Antibody side-chain chemistry at the surface of a DUF497 protein

How does an antibody cover exposed nonpolar side chains while accommodating the charges beside them? The target, a protein containing DUF497, poses this problem at a site where strands rich in valine and isoleucine meet a helix end and loops bearing aromatic, acidic and basic groups.

Target sequence: MGILGVRYFMPIEFDAVKNAINVAKHGVDFKVVDAFEWDTAVVVEDTRREYGETRLIALGYIGDRLHVLAFTIRDGNIRPISLRKANSREIRRYAEA

Starting antibody Fv: VH: QVQLVQSGAEVKKPGASVKVSCKASGYTYTILFMNWMRQAPGQGLEWMGWIFEIRGKPKYADKFQGRVTFTLDTSISTAYMELSRLRSDDTAVYYCARMRPAYVALAYWGQGTLVTVSS VL: DVVMTQSPLSLPVTLGQPASISCRSSQSLLDSRGNSLLHWYLQKPGQSPQLLIYKASNRASGVPDRFSGSGSGTDFTLKISRVEAEDVGVYYCMQELHYPLTFGQGTKLEIK

Modelled complex:
């Protein structure tokens, strides 16, 4: 909270179809990424596959709950790919970062 | 083992510029915010600002606005702080530091870079 | 700017005795989750600052349990239950809730 949020720097833009899939699969709407707390996030580059553009994975809070956000940055926008609540292993990883 | 290693000490004349580097190593995590502080001899710590490392957008403390520039070279995991139009009261040890996210606190500090500004 | 005021600024202590340092902020440091974003650092002679206490009362990894922090909102205290020779240095409180980030003036702890 004390460091200015990333939202000042990069607006959020998302694909309506990908959002619908995410809601169906994880119960989480990409609109809540507006409240993602970047100041305290852990971010890694996702190198598991060639994606044609840089793909990133962030562990960070939305409200009181840690989430995993897969995203890319395109034309100065954060583009969510998937968003879900973090599991216990990911919570431990965040605490150890 | 997160480590921040800074460039060596510099001696500058008034009116010059200095560029201090800070190289991050350790885990594969992207450095999200690199913070810069300074400490004049015998004085306390002063925050200069940060840079958001994913897109290189900086935030500067008002006192330094217009004289300081933060940049990144993500290919070598290195952040830079450049301070221009140096004055004798810019003599200080300059530090980079990174937050440990779960602590919400600057837990990882570089070793410091002494910049001396004298005629 | 949030002003962080430490007292005392100079703290001579006998080895083995307790020490206490006060930090007061000009604004509340309580975030929306109920954490006080107030941190304590020790800068040993010739070294970078090292984090001792985060979020008012939590010891950072590797910090001895003779160090403890307390307080909330605007009034904070760092305590050392028994001072050792390695505790010599300058102690800073620092707030991370409000921009610009600000530090206390420092408290120089010395062995008498």
């Amino acid at each position: 909270m004390g460091i200015l949020g990333v939202r000042y720097f990069m607006p959020i833009e998302f694909d309506a179809v990908k959002n619908a899939i995410n809601v169906a699969k994880h119960g989480v709407d990409f609109k809540v990424v507006d409240a993602f707390e970047w100041d305290t996030a852990v971010v890694v580059e996702d190198t598991r596959r060639e994606y044609g553009e840089t793909r990133l994975i962030a562990l960070g809070y939305i409200g009181d709950r840690l989430h995993v956000l897969a995203f890319t940055i395109r034309d100065g926008n954060i583009r969510p790919i998937s968003l879900r609540k973090a599991n216990s292993r990911e919570i431990r990883r965040y605490a150890e970062a | 083992q997160v480590q921040l290693v800074q460039s060596g000490a510099e001696v500058k004349k008034p009116g010059a510029s200095v560029k201090v580097s800070c190289k991050a190593s350790g885990y594969t995590y992207t450095i999200l915010f690199m913070n810069w502080m300074r400490q004049a001899p015998g004085q306390g710590l002063e925050w200069m600002g940060w840079i958001f490392e994913i897109r290189g957008k900086p935030k500067y403390a008002d006192k330094f606005q217009g004289r300081v520039t933060f940049t990144l070279d993500t290919s070598i995991s290195t952040a830079y702080m450049e301070l221009s139009r140096l004055r004798s009261d810019d003599t200080a040890v300059y530090y980079c530091a990174r937050m440990r996210p779960a602590y919400v606190a600057l837990a990882y500090w570089g070793q410091g870079t002494l910049v001396t500004v004298s005629s | 700017d949030v002003v962080m005021t430490q007292s005392p600024l100079s703290l001579p202590v006998t080895l083995g005795q307790p020490a206490s340092i006060s930090c007061r902020s000009s604004q509340s440091l309580l975030d929306s989750r109920g954490n006080s974003l107030l941190h304590w650092y020790l800068q040993k002679p010739g070294q970078s600052p090292q984090l001792l206490i985060y979020k008012a009362s939590n010891r950072a990894s590797g910090v001895p349990d003779r160090f403890s922090g307390s307080g909330s909102g605007t009034d904070f205290t760092l305590k050392i239950s028994r001072v050792e020779a390695e505790d010599v240095g300058v102690y800073y409180c620092m707030q991370e809730l409000h921009y610009p980030l600000t530090f206390g003036q420092g408290t120089k702890l010395e062995i008498k």

All structures and outcomes here are computed predictions rather than laboratory measurements. The prefixes H: and L: mark the antibody's heavy and light chains, and unprefixed residues belong to the target. Numbering is sequential along each chain. Each variant is made from and compared with the current lead, initially the starting design, and its replacements are kept only if it ranks better.

1. H:R55I replaces a CDR-H2 arginine that only grazes Met10. Predicted affinity rises, and the variant becomes the current lead. The isoleucine just brushes Tyr8, while elsewhere H:Tyr29 gains a hydrogen bond to Arg93 and L:Arg33 a salt bridge with Asp64. A compact, uncharged side chain may suit these nonpolar surroundings, although its own contacts explain little.

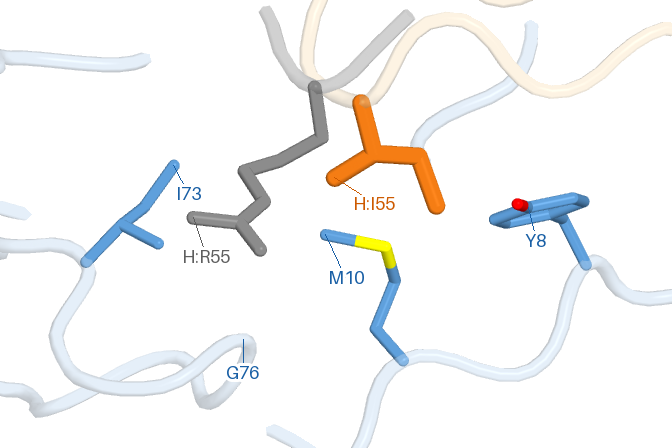
H:R55I, with the old side chain gray, the new one orange, and target residues Tyr8, Met10 and Ile73 blue. Here and below, any dashes link polar atoms that lie close in one sampled model; the discussion ignores those that don't recur across predictions.

2. H:T28D alters a CDR-H1 threonine that skims Val44, and H:P101A a CDR-H3 proline resting on Thr40, Val42 and Tyr94. The pair is predicted to be severely damaging. No reliable binding arrangement emerges. Losing proline's packing and rigidity is a plausible cause, but the added charge could also contribute.

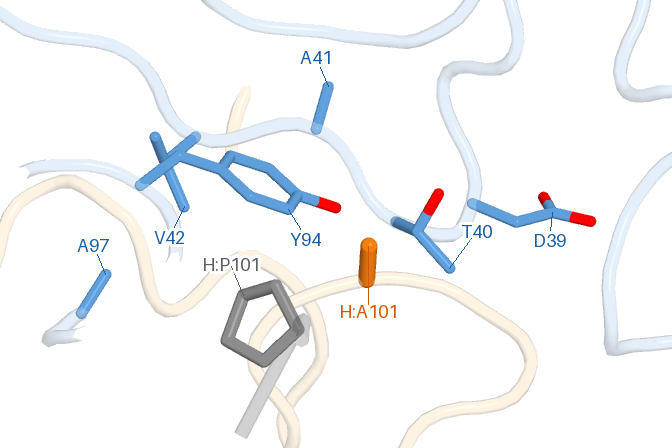
H:P101A overlaid on the current lead's pose, near Thr40, Val42 and Tyr94.

3. H:M99F puts an aromatic ring in place of a CDR-H3 methionine lying against Thr40. This variant ranks worse. Phenylalanine finds no lasting target contact, which suggests that a rigid ring cannot settle where the flexible chain does.

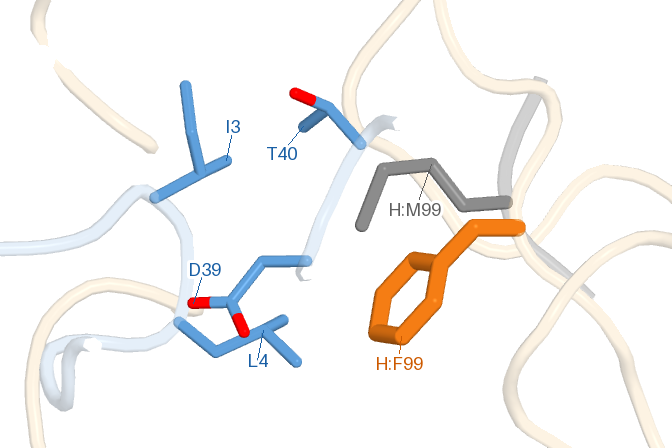
H:M99F with Ile3, Leu4, Asp39 and Thr40.

4. L:L37I exchanges a CDR-L1 leucine that contacts Ile3 for its isomer. The replacement is predicted to be tolerated, with about the same rank, and is not kept. Isoleucine has no consistent target partner, so this contact with Ile3 appears dispensable.

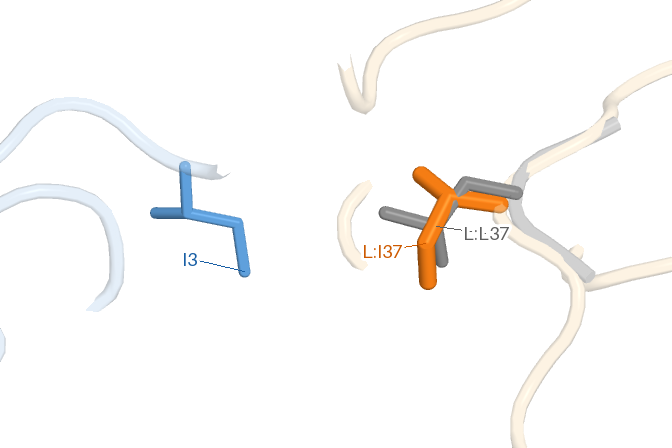
L:L37I beside Ile3.

5. H:F33D changes a CDR-H1 ring that meets Trp38 and Asp39, while H:K57I changes a CDR-H2 lysine lying along Tyr8. Predicted affinity falls steeply. Neither new residue holds a target contact, and the antibody shifts: H:Leu32 leaves Trp38, for example, and H:Ile31 reaches Val43. Placing an aspartate near Asp39 may cause repulsion, though the two replacements cannot be judged separately.

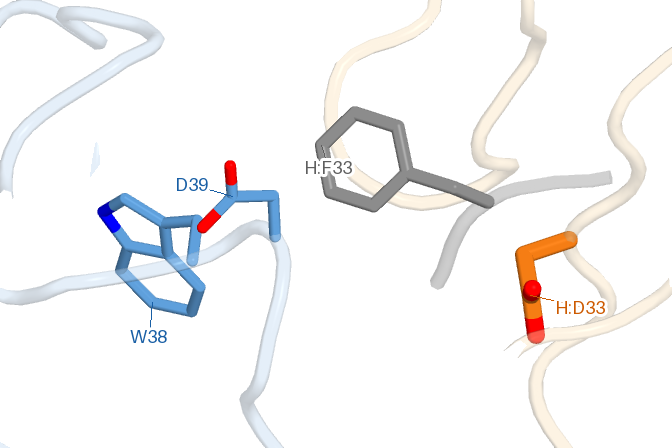
H:F33D with Trp38 and Asp39.

6. H:P101W replaces the proline on Thr40, Val42 and Tyr94, and L:E96Y a CDR-L3 glutamate in faint contact with Ile3 and Leu4. The variant ranks far worse. Its placement on the target is uncertain, so new contacts cannot be assigned. Tryptophan may be too bulky for the proline's niche, but the tyrosine could share responsibility.

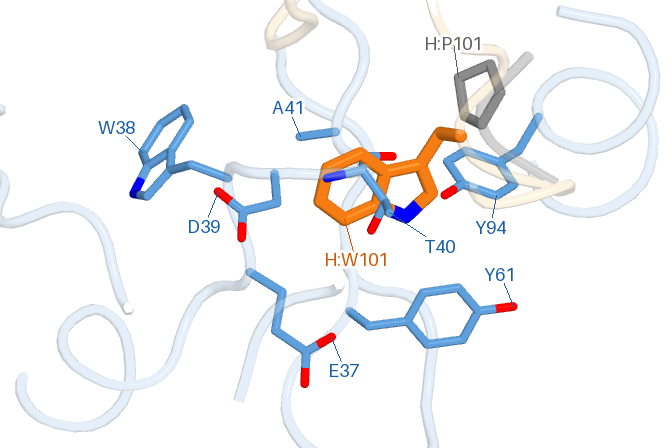
H:P101W overlaid on the current lead's pose, near Thr40, Ala41 and Tyr94.

7. H:V104G removes a CDR-H3 side chain that sits against Ile3 and Thr40. This is expected to enhance affinity, and it gives the new current lead. Glycine scarcely reaches Thr40, but H:Thr30 now packs against Val43, H:Lys57 hydrogen-bonds to Tyr8, and the H:Pro101 backbone bonds to Tyr94. Some contacts disappear, including the salt bridge from L:Arg33 to Asp64. Extra room or backbone freedom probably lets the loops seat differently.

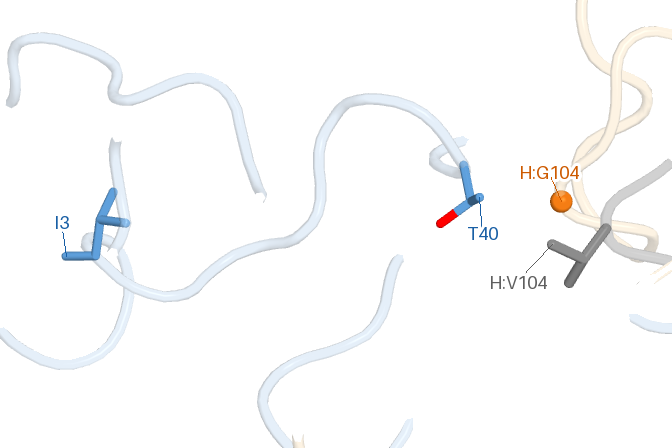
H:V104G with Ile3 and Thr40.

8. H:F52W enlarges a CDR-H2 ring that rests on Met10 and Trp38. The replacement is predicted to be harmful. Tryptophan keeps both partners and adds Tyr8 and Ile78, so the contacts do not explain the result. Touching more of the target need not mean fitting it better.

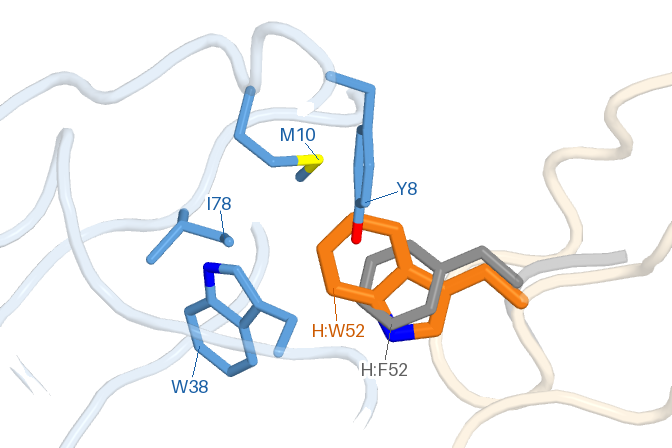
H:F52W among Tyr8, Met10, Trp38 and Ile78.

9. H:Y29Q replaces a CDR-H1 tyrosine that lies across Val42, Val44 and Arg93 and hydrogen-bonds to that arginine. Predicted affinity is essentially unchanged, and the current lead stays. Glutamine only skims Val42, Val43 and Ala97, and H:Pro101 loses its bond to Tyr94. New packing elsewhere, including H:Ile55 on Pro11, may compensate.

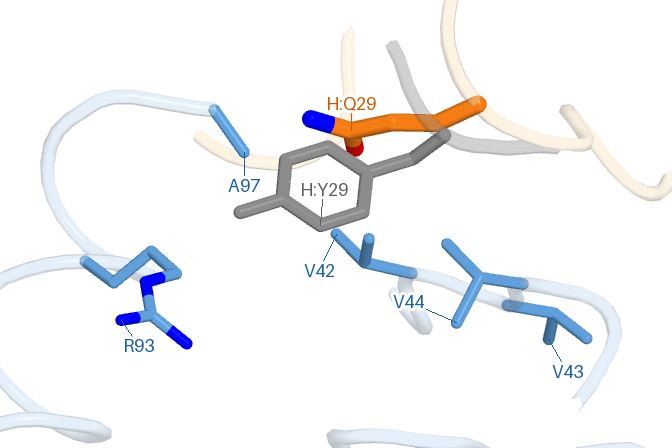
H:Y29Q with Val42, Val43, Val44, Arg93 and Ala97.

10. H:I55W substitutes tryptophan for the isoleucine, which in the current lead contacts Ile73. It is expected to reduce affinity. The ring reaches Met10, Ile73 and Gly76, but H:Ile54 loses Ile73, H:Thr30 its packing against Val43, and H:Lys57 its bond to Tyr8. The added bulk seems to unseat other parts of the interface.

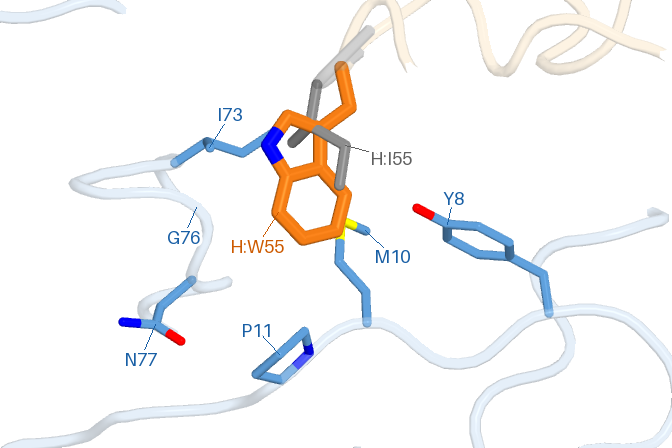
H:I55W near Tyr8, Met10, Ile73 and Gly76.

11. H:M99N replaces the methionine against Thr40, and H:P101Y the proline that contacts Val42, Tyr94 and Ala97 and bonds to Tyr94 through its backbone. Together they are predicted to be very harmful. The complex cannot be modelled with confidence. Every variant so far that lacks this proline fares similarly, suggesting that it shapes CDR-H3, although each carries a second replacement.

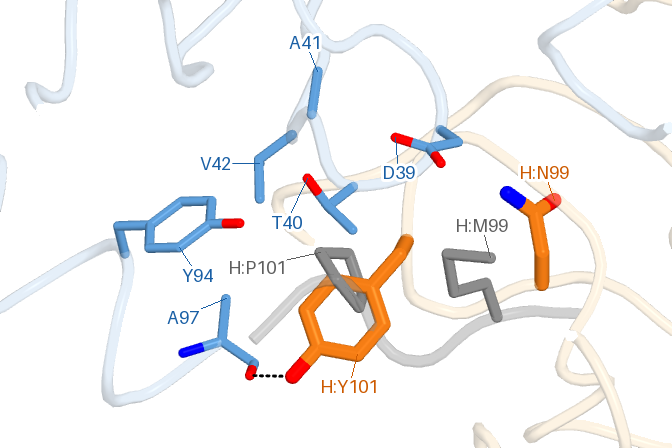
H:P101Y and H:M99N with Thr40, Val42, Tyr94 and Ala97.

12. H:F33V trades the ring on Trp38 and Asp39 for a small, branched side chain. Predicted affinity falls. Valine retains Asp39 but misses Trp38, and H:Lys57 parts from Tyr8. Nonpolar character alone appears insufficient here without the reach of the ring.

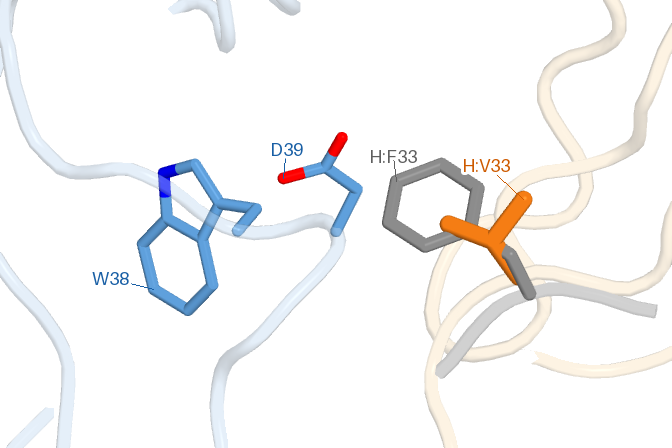
H:F33V beside Trp38 and Asp39.

13. L:A60V in CDR-L2 and L:H98Q in CDR-L3 change residues with no persistent target contact. The combination is predicted to be advantageous, and both enter the current lead. L:Val60 still lacks a partner, L:Gln98 brushes Arg7, and H:Phe52 gains packing against Ile78. The benefit may be indirect and cannot be assigned to either replacement.

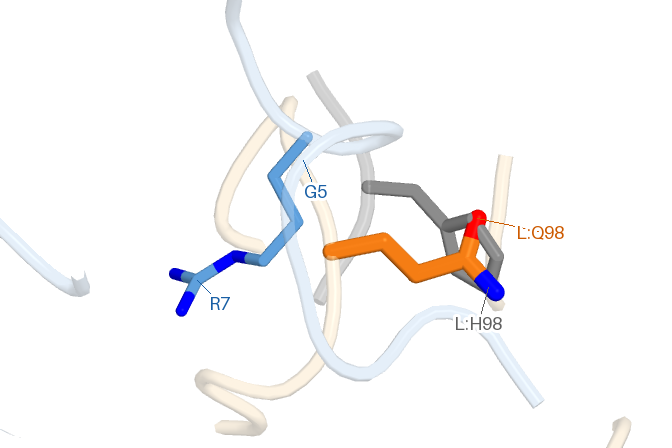
L:H98Q with Gly5 and Arg7.

14. H:Y29W changes the tyrosine now on Val42 and Ala97, while L:Y99R changes a CDR-L3 tyrosine that lies against Arg7 and Tyr8 and hydrogen-bonds to Asp39. The pair ranks worse. H:Trp29 spreads over Val42, Val43, Val44 and Leu59, and L:Arg99 forms a salt bridge with Asp39 but approaches Arg7. Repulsion between the arginines, or the lost backbone bond between H:Ala102 and Ala97, may outweigh the gains.

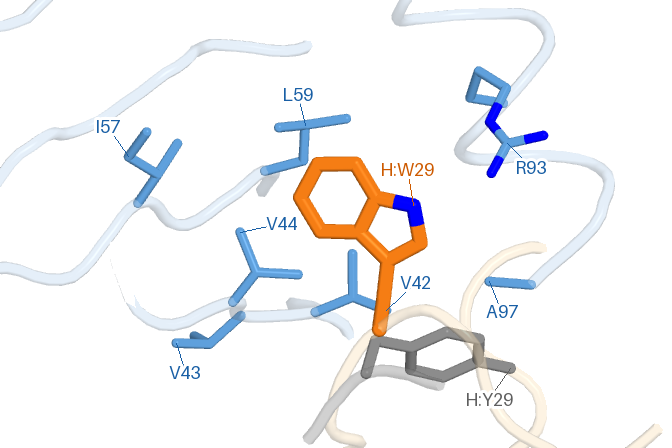
H:Y29W with Val42, Val43, Val44 and Leu59.

15. L:S32M replaces a CDR-L1 serine that grazes Ile3. Alongside it, L:E96S replaces the glutamate, which now makes a salt bridge and a backbone hydrogen bond with Arg7 but sits near negatively charged Asp39. Predicted affinity rises, making this the current lead. L:Met32 settles against Leu4 and Gly63, L:Ser96 only skims Arg7, and H:Trp50 picks up Met10. Added nonpolar packing and relief of charge repulsion are both plausible contributors.

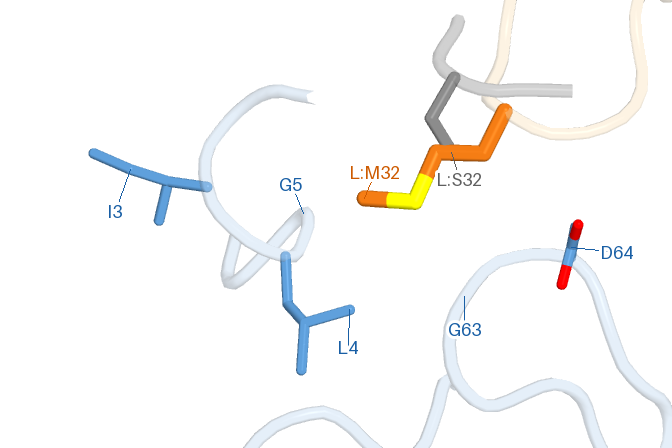
L:S32M near Ile3, Leu4 and Gly63.

16. H:Y29N puts a short amide in place of the ring on Val42 and Ala97. It is predicted to be harmless but brings no clear gain, so tyrosine stays. Asparagine makes only glancing contact with Val43 and Val44. As with glutamine, the result suggests that this position needs no aromatic ring.

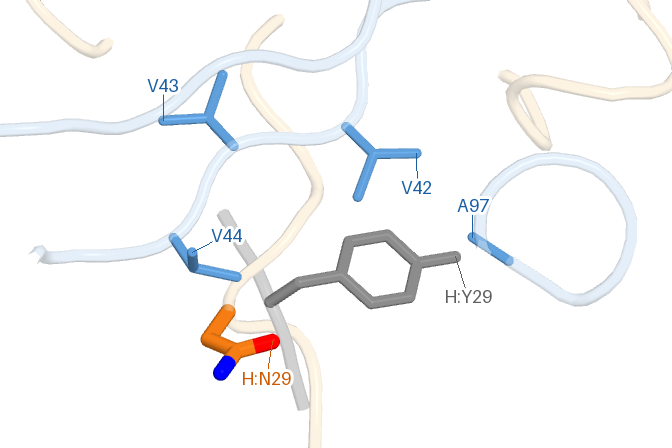
H:Y29N with Val42, Val43, Val44 and Ala97.

17. H:R100F replaces a CDR-H3 arginine that bonds to the Glu96 backbone and rests on Ala97. L:R33K replaces a CDR-L1 arginine that pairs with Glu37, contacts Tyr61 and Asp64, and bonds to the Gly63 backbone. This variant is expected to reduce affinity greatly, and no dependable pose is found. Phenylalanine's side chain cannot donate hydrogen bonds, and lysine keeps the charge without arginine's flat array of donors, so either change could be responsible.

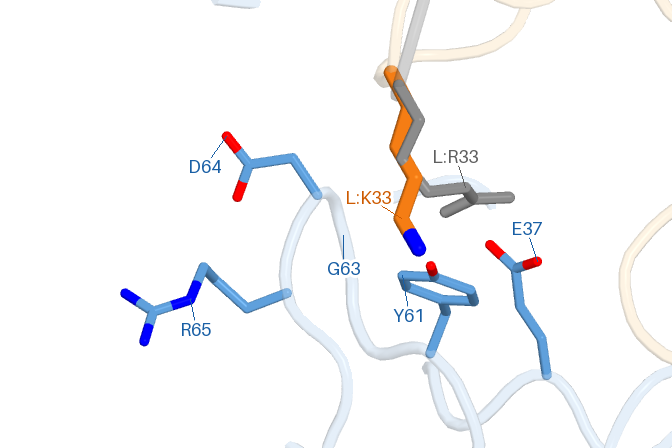
L:R33K overlaid on the current lead's pose, near Glu37, Tyr61, Gly63 and Asp64.

The best design overall is variant 15, carrying H:R55I, H:V104G, L:S32M, L:A60V, L:E96S and L:H98Q. It ranks far better than the start, and its interface is predicted with confidence.

Final sequence: VH: QVQLVQSGAEVKKPGASVKVSCKASGYTYTILFMNWMRQAPGQGLEWMGWIFEIIGKPKYADKFQGRVTFTLDTSISTAYMELSRLRSDDTAVYYCARMRPAYGALAYWGQGTLVTVSS VL: DVVMTQSPLSLPVTLGQPASISCRSSQSLLDMRGNSLLHWYLQKPGQSPQLLIYKASNRVSGVPDRFSGSGSGTDFTLKISRVEAEDVGVYYCMQSLQYPLTFGQGTKLEIK

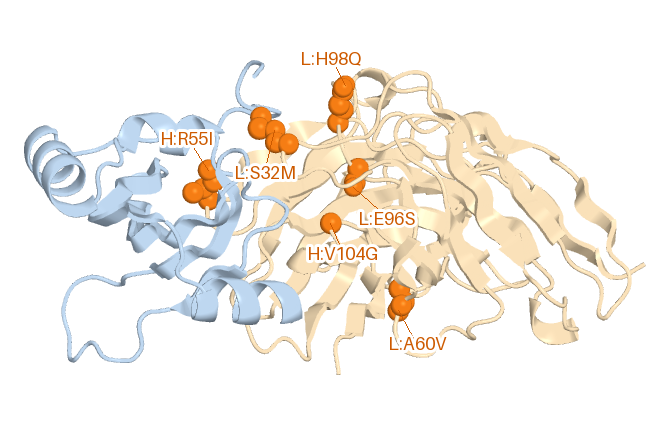
The whole final complex, with the target pale blue, the antibody pale orange, and side chains that differ from the start as orange spheres.

For this target, the predictions favor nonpolar side chains of matched size. Phenylalanine is preferred at H:33 and H:52, against Met10 and Trp38, and isoleucine at H:55, which joins H:Ile54 on Ile73. In CDR-H3 they favor flexible H:Met99 and minimal H:Gly104, with H:Pro101 seated against Val42 and Tyr94.

Polar contacts complete the modelled interface: H:Thr30 pairs with the Val43 backbone, H:Arg100 with the Glu96 backbone, L:Arg33 with Glu37, and L:Tyr99 with Asp39. Keeping the proline, both arginines and this tyrosine looks prudent, although the evidence comes from paired replacements. The same caution applies to the favored pairs, L:Met32 with L:Ser96 and L:Val60 with L:Gln98. H:29 accepts amides and L:37 accepts isoleucine. The predictions argue against tryptophan at H:52 or H:55, phenylalanine at H:99 and a small residue at H:33, and more tentatively against placing like charges beside Arg7 or Asp39.